# Tuning a minibinder against an IS110-family transposase

The target is a transposase IS116/IS110/IS902 C-terminal domain-containing protein from Pseudomonadota.

Target sequence: MRFESAEKSPLLLALCCTLRSLAKRWQALAEELTQLDELLDNLTQEYAGSLRRQFGVDPQTAAILLAVAGDNPERLKNEAAHASLCGVNPLPVSSGKTIRYRLNRGGSREANNALWTIVLVRMRSDPRTKVYVQRRTGEGLSTKEILRCLERYIVRELYPLILTDLGRAQLRPLK

Starting binder: MRTTRRLRRYLRFFRSFAIDFLNGDDEDDPNFPVRIIRFVVYYYRYRRHELNVVADALGLDDDD

Predicted complex (target, then binder):
Amino acid sequence: MRFESAEKSPLLLALCCTLRSLAKRWQALAEELTQLDELLDNLTQEYAGSLRRQFGVDPQTAAILLAVAGDNPERLKNEAAHASLCGVNPLPVSSGKTIRYRLNRGGSREANNALWTIVLVRMRSDPRTKVYVQRRTGEGLSTKEILRCLERYIVRELYPLILTDLGRAQLRPLK
Amino acid sequence: MRTTRRLRRYLRFFRSFAIDFLNGDDEDDPNFPVRIIRFVVYYYRYRRHELNVVADALGLDDDD
């Protein structure tokens, strides 16, 4: 609005009008995202409550883990199948030279990203995870080995919680 | 490139979900509440991408 009367040029007026329109779109999107954040927070507290109580699991992460699991019920028959669905390979394909992961062949990229988000948050902010890392370092494990151990630990921790939350969600009537 | 493929996946999901809903395929689907949650997540991510594009075009700081 500050430019609309400055020079009275048709070109500058057009520029000011289009910039104003773009700014209004930004504001509307920001408001919508705030509302969607609240909606997702409420939905995941209701449908993914067990997951949401875990350190490092936010609404986006909980929702994706629940949805990927619900879309792949055959992959939930045991911990190993679920770990594979999340892209966690119990036997890495390389012996320390090159790490190769084939998410399109063995797991959901979305579930893997969600799991990795939890790992990163816990390493940064969870005192219990920091103590675990210190202990495993003292046992002689490399950083890469500790990360893999932590990833496997977390996916095993989440498995029964996903079963609980998914079971509750699938038994609730929509109405 | 990856962003474009991700957005196409979201749009395909929205269309597929809308068709299933309009055809009534969701009436007794026990997984439908979970699919609704996925729809909301994808919609959020799609709108978040739009916000980021507009913010970048305006030179706005995105560390809010």

All structures and binding outcomes here are computed, and none has been measured.

## Trial 1

The binder takes three swaps: Ile36 to Pro, Val41 to Ile and Leu51 to Val. Ile36 grazes target Leu174, Val41 contacts target Leu40 and Ile64, and Leu51 lies against target Trp26, Leu29, Ala30 and Leu33.

The variant is predicted to bind far worse. Ile41 adds target Gln60, but the shorter Val51 loses Trp26 and Ala30. Proline probably also strains the second helix, the binder's main contact surface.

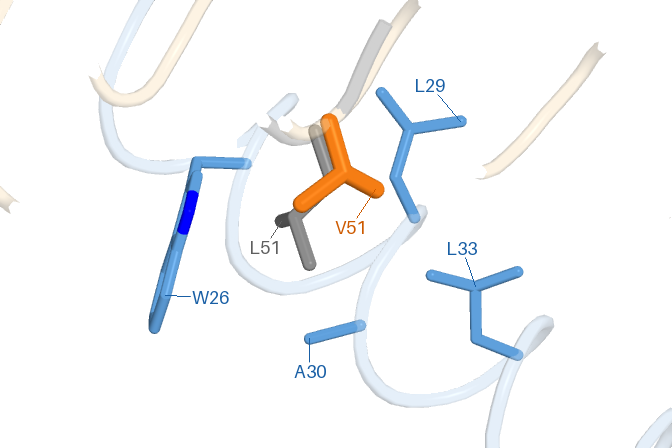
Leu51 to Val beside target Trp26, Leu29, Ala30 and Leu33, with the old side chain gray, the new orange and the target blue. Each close-up shows one of several predicted models, with close polar atoms joined by dashes; only those that persist from model to model count as bonds in the text.

## Trial 2

Next come Ile37 to Lys, Arg38 to Ala and Arg45 to Lys. Ile37 rests on target Tyr47 and Ala63. Both arginines pair with target Glu110; Arg38 also engages target Asp71 and the Ala67 backbone, and Arg45 target Gln60 and Ile64.

This design is far inferior by the score, and its placement is too uncertain to read contacts from. Putting charge into a hydrophobic patch while deleting salt bridges is a plausible cause.

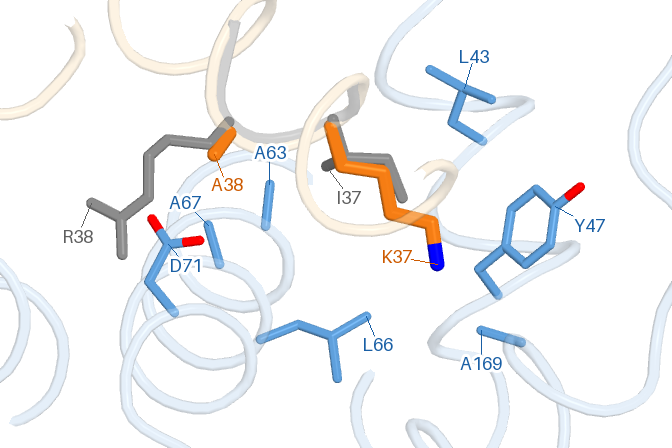
Ile37 to Lys and Arg38 to Ala near target Tyr47, Ala63, Ala67 and Asp71.

## Trial 3

The swaps are Phe32 to Gln, Tyr42 to Val and Asp64 to Tyr. Phe32 touches target Leu174, Tyr42 hydrogen-bonds to target Glu110, and Asp64 brushes target Trp26.

The modelled interaction gets weaker. Gln32 and Tyr64 behave much like their predecessors, whereas Val42 cannot reach Glu110, making it the likeliest culprit.

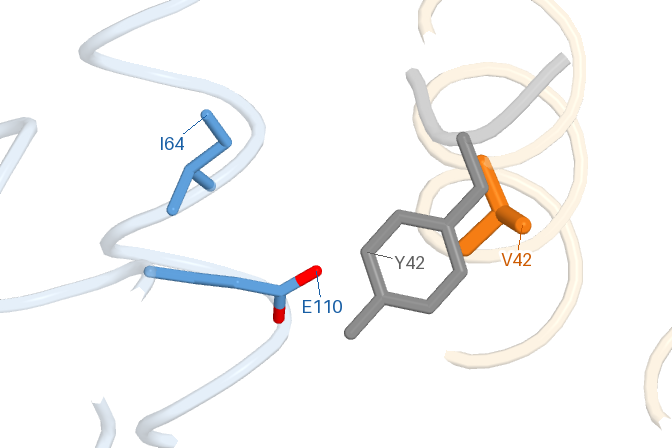
Tyr42 to Val with target Ile64 and Glu110.

## Trial 4

This trial combines Val41 to Leu, Tyr43 to Leu and Arg45 to His. Val41 sits on target Leu40 and Ile64, Tyr43 on target Glu32 and Leu36, and Arg45 on target Gln60, Ile64 and Glu110.

It is predicted to bind better, and all three swaps carry forward. Leu41 extends to target Gln60 and Ala63, binder Leu43 keeps only Leu36, and His45 just grazes Gln60. Fuller hydrophobic packing may outweigh the lost polar bonds.

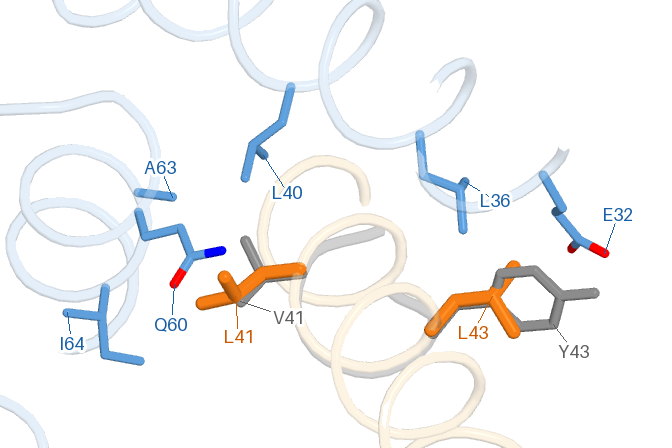
Val41 to Leu and Tyr43 to Leu among target Glu32, Leu36, Leu40, Ala63 and Ile64.

## Trial 5

Pro30 to Ser accompanies Val54 to Arg and Ala55 to Tyr. Pro30 skims target Ala169 and Gln170, Val54 meets target Leu22 and Trp26, and Ala55 brushes Trp26.

A much weaker binder than the best design so far is expected. Tyr55 settles on Trp26, but Arg54 trades its hydrophobic contacts for a place beside target Arg25, which probably repels it.

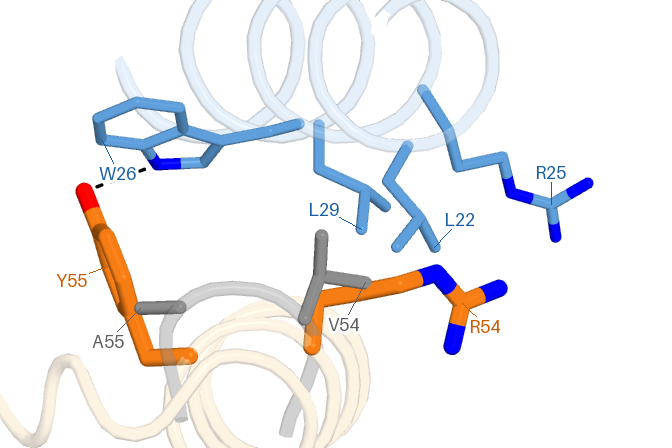
Val54 to Arg and Ala55 to Tyr near target Leu22, Arg25 and Trp26.

## Trial 6

Three binder arginines change: Arg2 to Trp, Arg35 to Glu and Arg38 to Glu. Arg2 has no stable partner, Arg35 grazes target Asp71, and Arg38 bridges target Asp71 and Glu110.

The set is predicted to be strongly deleterious. Glu38 loses those salt bridges and faces Asp71 with a like charge, suggesting that this acidic patch needs a positive partner.

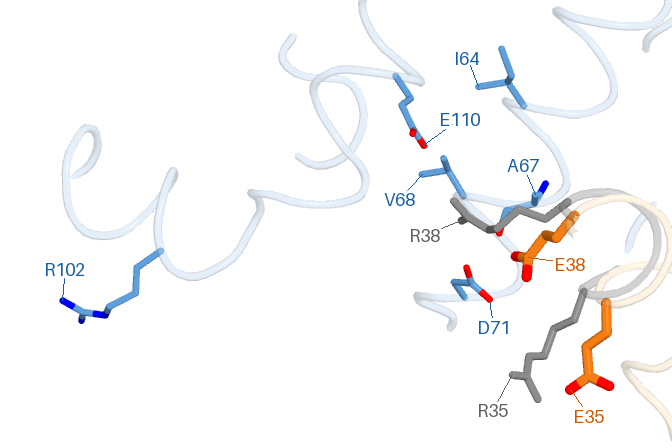
Arg38 to Glu and Arg35 to Glu near target Ala67, Asp71 and Glu110.

## Trial 7

The swaps are Ala18 to Ser, Leu51 to Arg and Asp56 to Val. Only Leu51 has steady contacts, with target Trp26, Leu29 and Leu33.

The result is superior by the score and becomes the best design so far. Ser18 and Val56 stay off the target. Arg51 keeps leucine's contacts, reaches target Ala30 and hydrogen-bonds to the Trp26 backbone. Its hydrocarbon stem and polar tip may both help, though the swap is not tested alone.

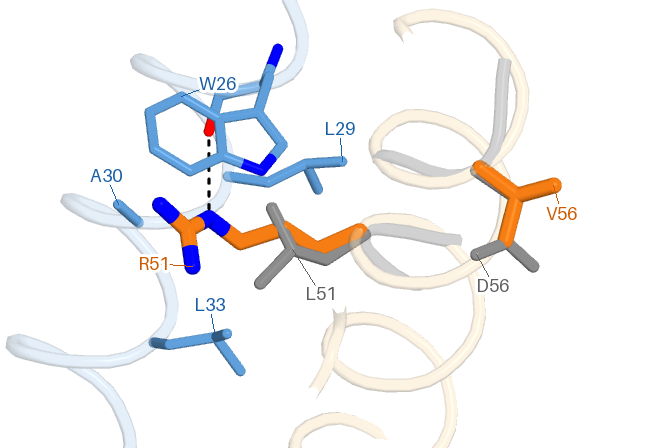
Leu51 to Arg and Asp56 to Val, with target Trp26, Leu29, Ala30 and Leu33.

## Trial 8

Phe32 to Pro joins Ala55 to Lys and Leu58 to Gln. Phe32 contacts target Leu174, Ala55 skims target Trp26, and Leu58 covers target Leu22, Ala23 and Trp26.

Predicted binding is far worse. Gln58 loses Trp26, Pro32 hardly reaches Leu174, and binder Asn31 loses its hydrogen bonds to target Gly70 and Asp71. Both ends of the helix seem to loosen.

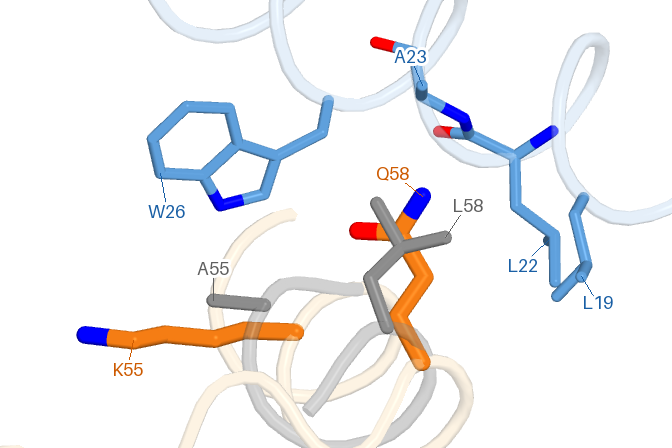
Leu58 to Gln and Ala55 to Lys near target Leu22, Ala23 and Trp26.

## Trial 9

Here the swaps are Leu7 to Ala, Phe32 to Leu and His45 to Tyr. Leu7 lacks a steady partner, Phe32 touches target Leu174, and His45 now hydrogen-bonds to target Gln60.

The combination is predicted to be neutral and is not kept. Leu32 preserves its contact, while Tyr45 only brushes Gln60, so that hydrogen bond looks dispensable.

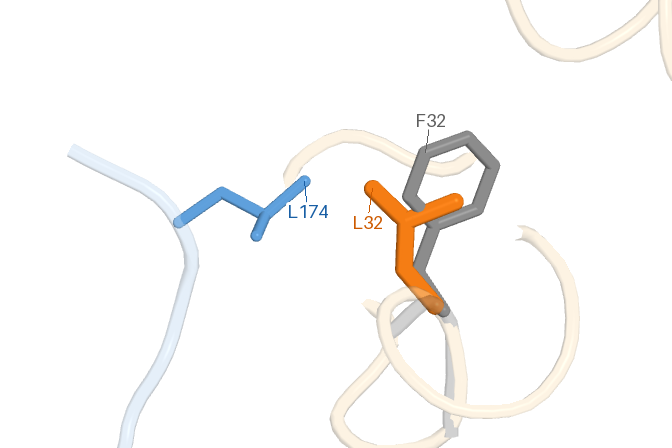
Phe32 to Leu against target Leu174.

## Trial 10

This variant carries Leu41 to Phe, Tyr44 to Lys and Leu60 to Tyr. Leu41 nestles among target Leu40, Gln60, Ala63 and Ile64, Tyr44 lies on target Leu33, Leu36 and Asp37, and Leu60 on target Trp26.

The modelled interaction barely changes, so the best design so far stays. Phe41 loses Ala63 and Tyr60 keeps Trp26. Lys44 gives up Leu33 but gains a salt bridge to Asp37 and a hydrogen bond to Gln60, perhaps an even trade.

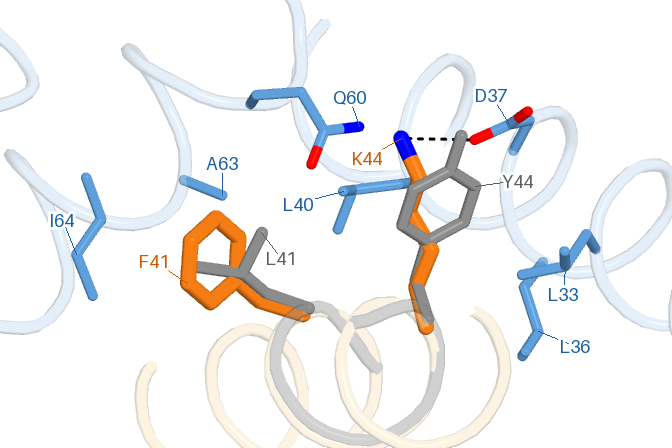
Tyr44 to Lys and Leu41 to Phe near target Leu33, Asp37, Leu40 and Gln60.

## Trial 11

Next are Arg47 to Gly, Glu50 to Arg and Ala55 to Phe. Arg47 pairs with target Glu32 and lies across target Leu29 and Leu33, Glu50 pairs with target Arg25, and Ala55 grazes target Trp26.

The design is expected to be a far weaker binder. Phe55 leans on Trp26, but both salt bridges vanish. Glycine also removes packing and likely destabilizes the helix.

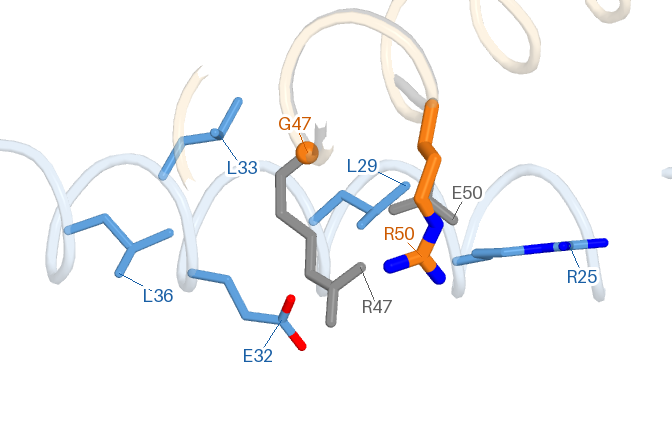
Arg47 to Gly and Glu50 to Arg facing target Arg25, Leu29 and Glu32.

## Trial 12

The binder receives Ile37 to Phe, Arg38 to Ser and Leu43 to Ala. Ile37 contacts target Leu43, Tyr47 and Ala63, Arg38 holds target Ala67, Asp71 and Glu110, and binder Leu43 touches target Leu36.

By the score, this is greatly inferior. Phe37 adds target Thr44 and Leu66, and Ala43 keeps Leu36, but Ser38 merely grazes Ala67. Losing the arginine's polar network probably dominates.

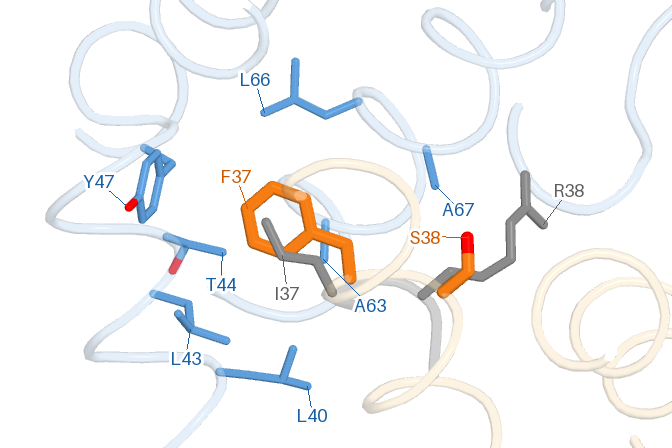
Ile37 to Phe and Arg38 to Ser near target Tyr47, Ala63, Leu66 and Ala67.

## Trial 13

The swaps are Arg9 to Gln, Tyr42 to Phe and Ala55 to Glu. Arg9, on the first helix, forms a salt bridge with target Glu110, to which Tyr42 hydrogen-bonds. Ala55 skims target Trp26.

The modelled interaction becomes much weaker. Glu55 hydrogen-bonds to Trp26, but Gln9 and Phe42 both let go of Glu110, suggesting that the charge, the hydroxyl or both matter.

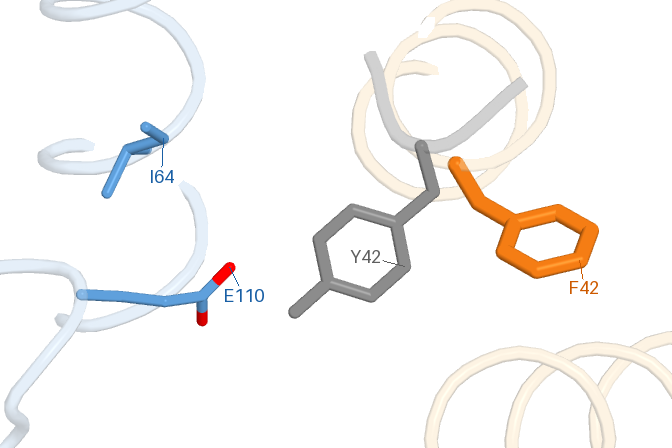
Tyr42 to Phe with target Ile64 and Glu110.

## Trial 14

Arg51 to Gly comes with Val54 to Thr and Leu60 to Gln. All three original residues touch target Trp26; Arg51 also spans target Leu29, Ala30 and Leu33, and Val54 meets target Leu22.

The variant is predicted to bind worse. Thr54 and Gln60 of the binder keep their contacts, while Gly51 barely reaches the target, so that missing side chain is the probable cost.

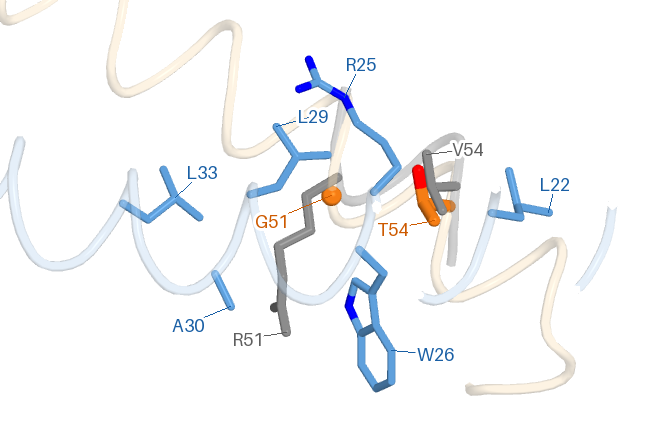
Val54 to Thr and Arg51 to Gly near target Leu22, Trp26, Leu29 and Leu33.

## Trial 15

The changes are Leu41 to Gln, His45 to Asp and Arg47 to Tyr. Leu41 fills the patch around target Leu40 and Ile64, His45 bonds to target Gln60, and Arg47 pairs with target Glu32.

Together they are predicted to be deleterious. Binder Gln41 hydrogen-bonds to target Gln60, Asp45 disengages, and Tyr47 keeps packing but forfeits the salt bridge. That loss, or a polar group in the hydrophobic patch, could be responsible.

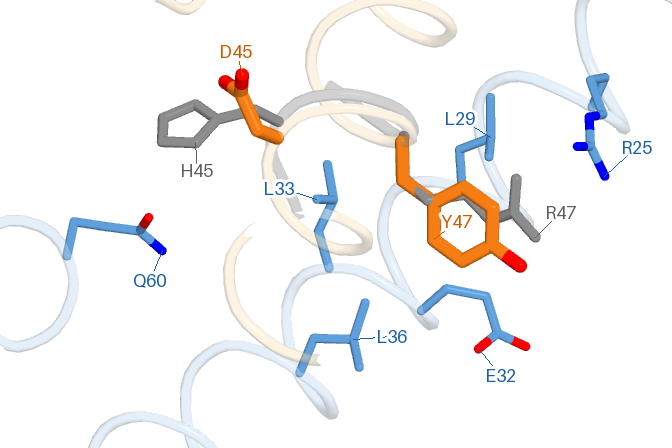
Arg47 to Tyr and His45 to Asp near target Leu29, Glu32 and Gln60.

## Trial 16

This trial makes Arg9 to Leu, Leu43 to Met and Leu60 to Phe. The original residues contact target Glu110, Leu36 and Trp26, respectively.

Predicted binding is about the same, and the swaps are not kept. Met43 retains Leu36, Phe60 leaves Trp26, and Leu9 loses the salt bridge. Arg9 thus looks expendable, which shifts suspicion in trial 13 toward Tyr42 to Phe or Ala55 to Glu.

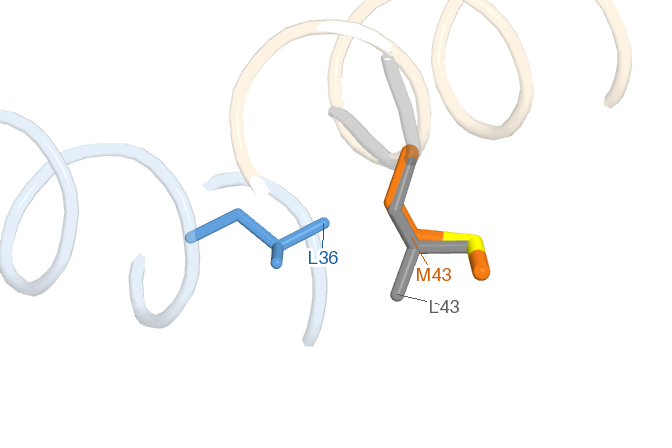
Leu43 to Met beside target Leu36.

## What the target wants

The best design overall comes from trial 7. It is predicted to bind better than the start, with a confidently modelled interface, and carries Ser18, Leu41, Leu43, His45, Arg51 and Val56.

Final binder: MRTTRRLRRYLRFFRSFSIDFLNGDDEDDPNFPVRIIRFVLYLYHYRRHERNVVAVALGLDDDD

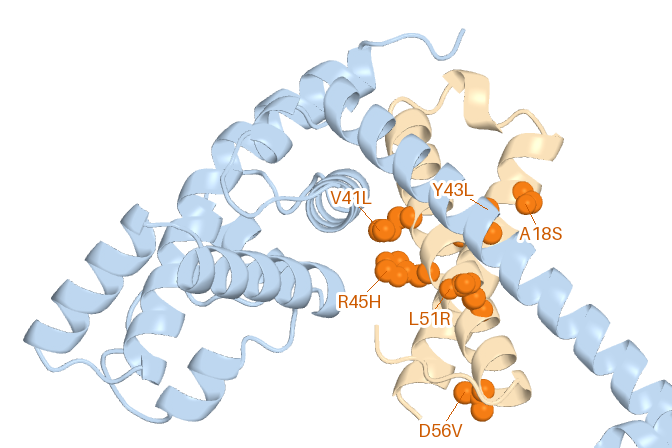
The final complex, with the target pale blue, the binder pale orange and side chains that differ from the start as orange spheres.

Because swaps come in groups, each position's role is an inference. The predictions favor a long helix with hydrophobic side chains at binder positions 37 and 41, facing target Leu40, Tyr47, Ala63 and Ile64, and at 54 and 58, facing target Leu22 and Trp26. Position 51 suits a long side chain such as arginine.

They also favor matched polar partners: binder Arg38 for target Asp71 and Glu110, Tyr42 for Glu110, Arg47 for target Glu32, and Glu50 for target Arg25. Binder positions 9, 43, 44, 45 and 60 appear more forgiving. The things to avoid are proline or glycine substitutions in the contact helix, short side chains at 38, 42 or 51, negative charge beside target Asp71, and positive charge beside target Arg25 at positions 50 or 54.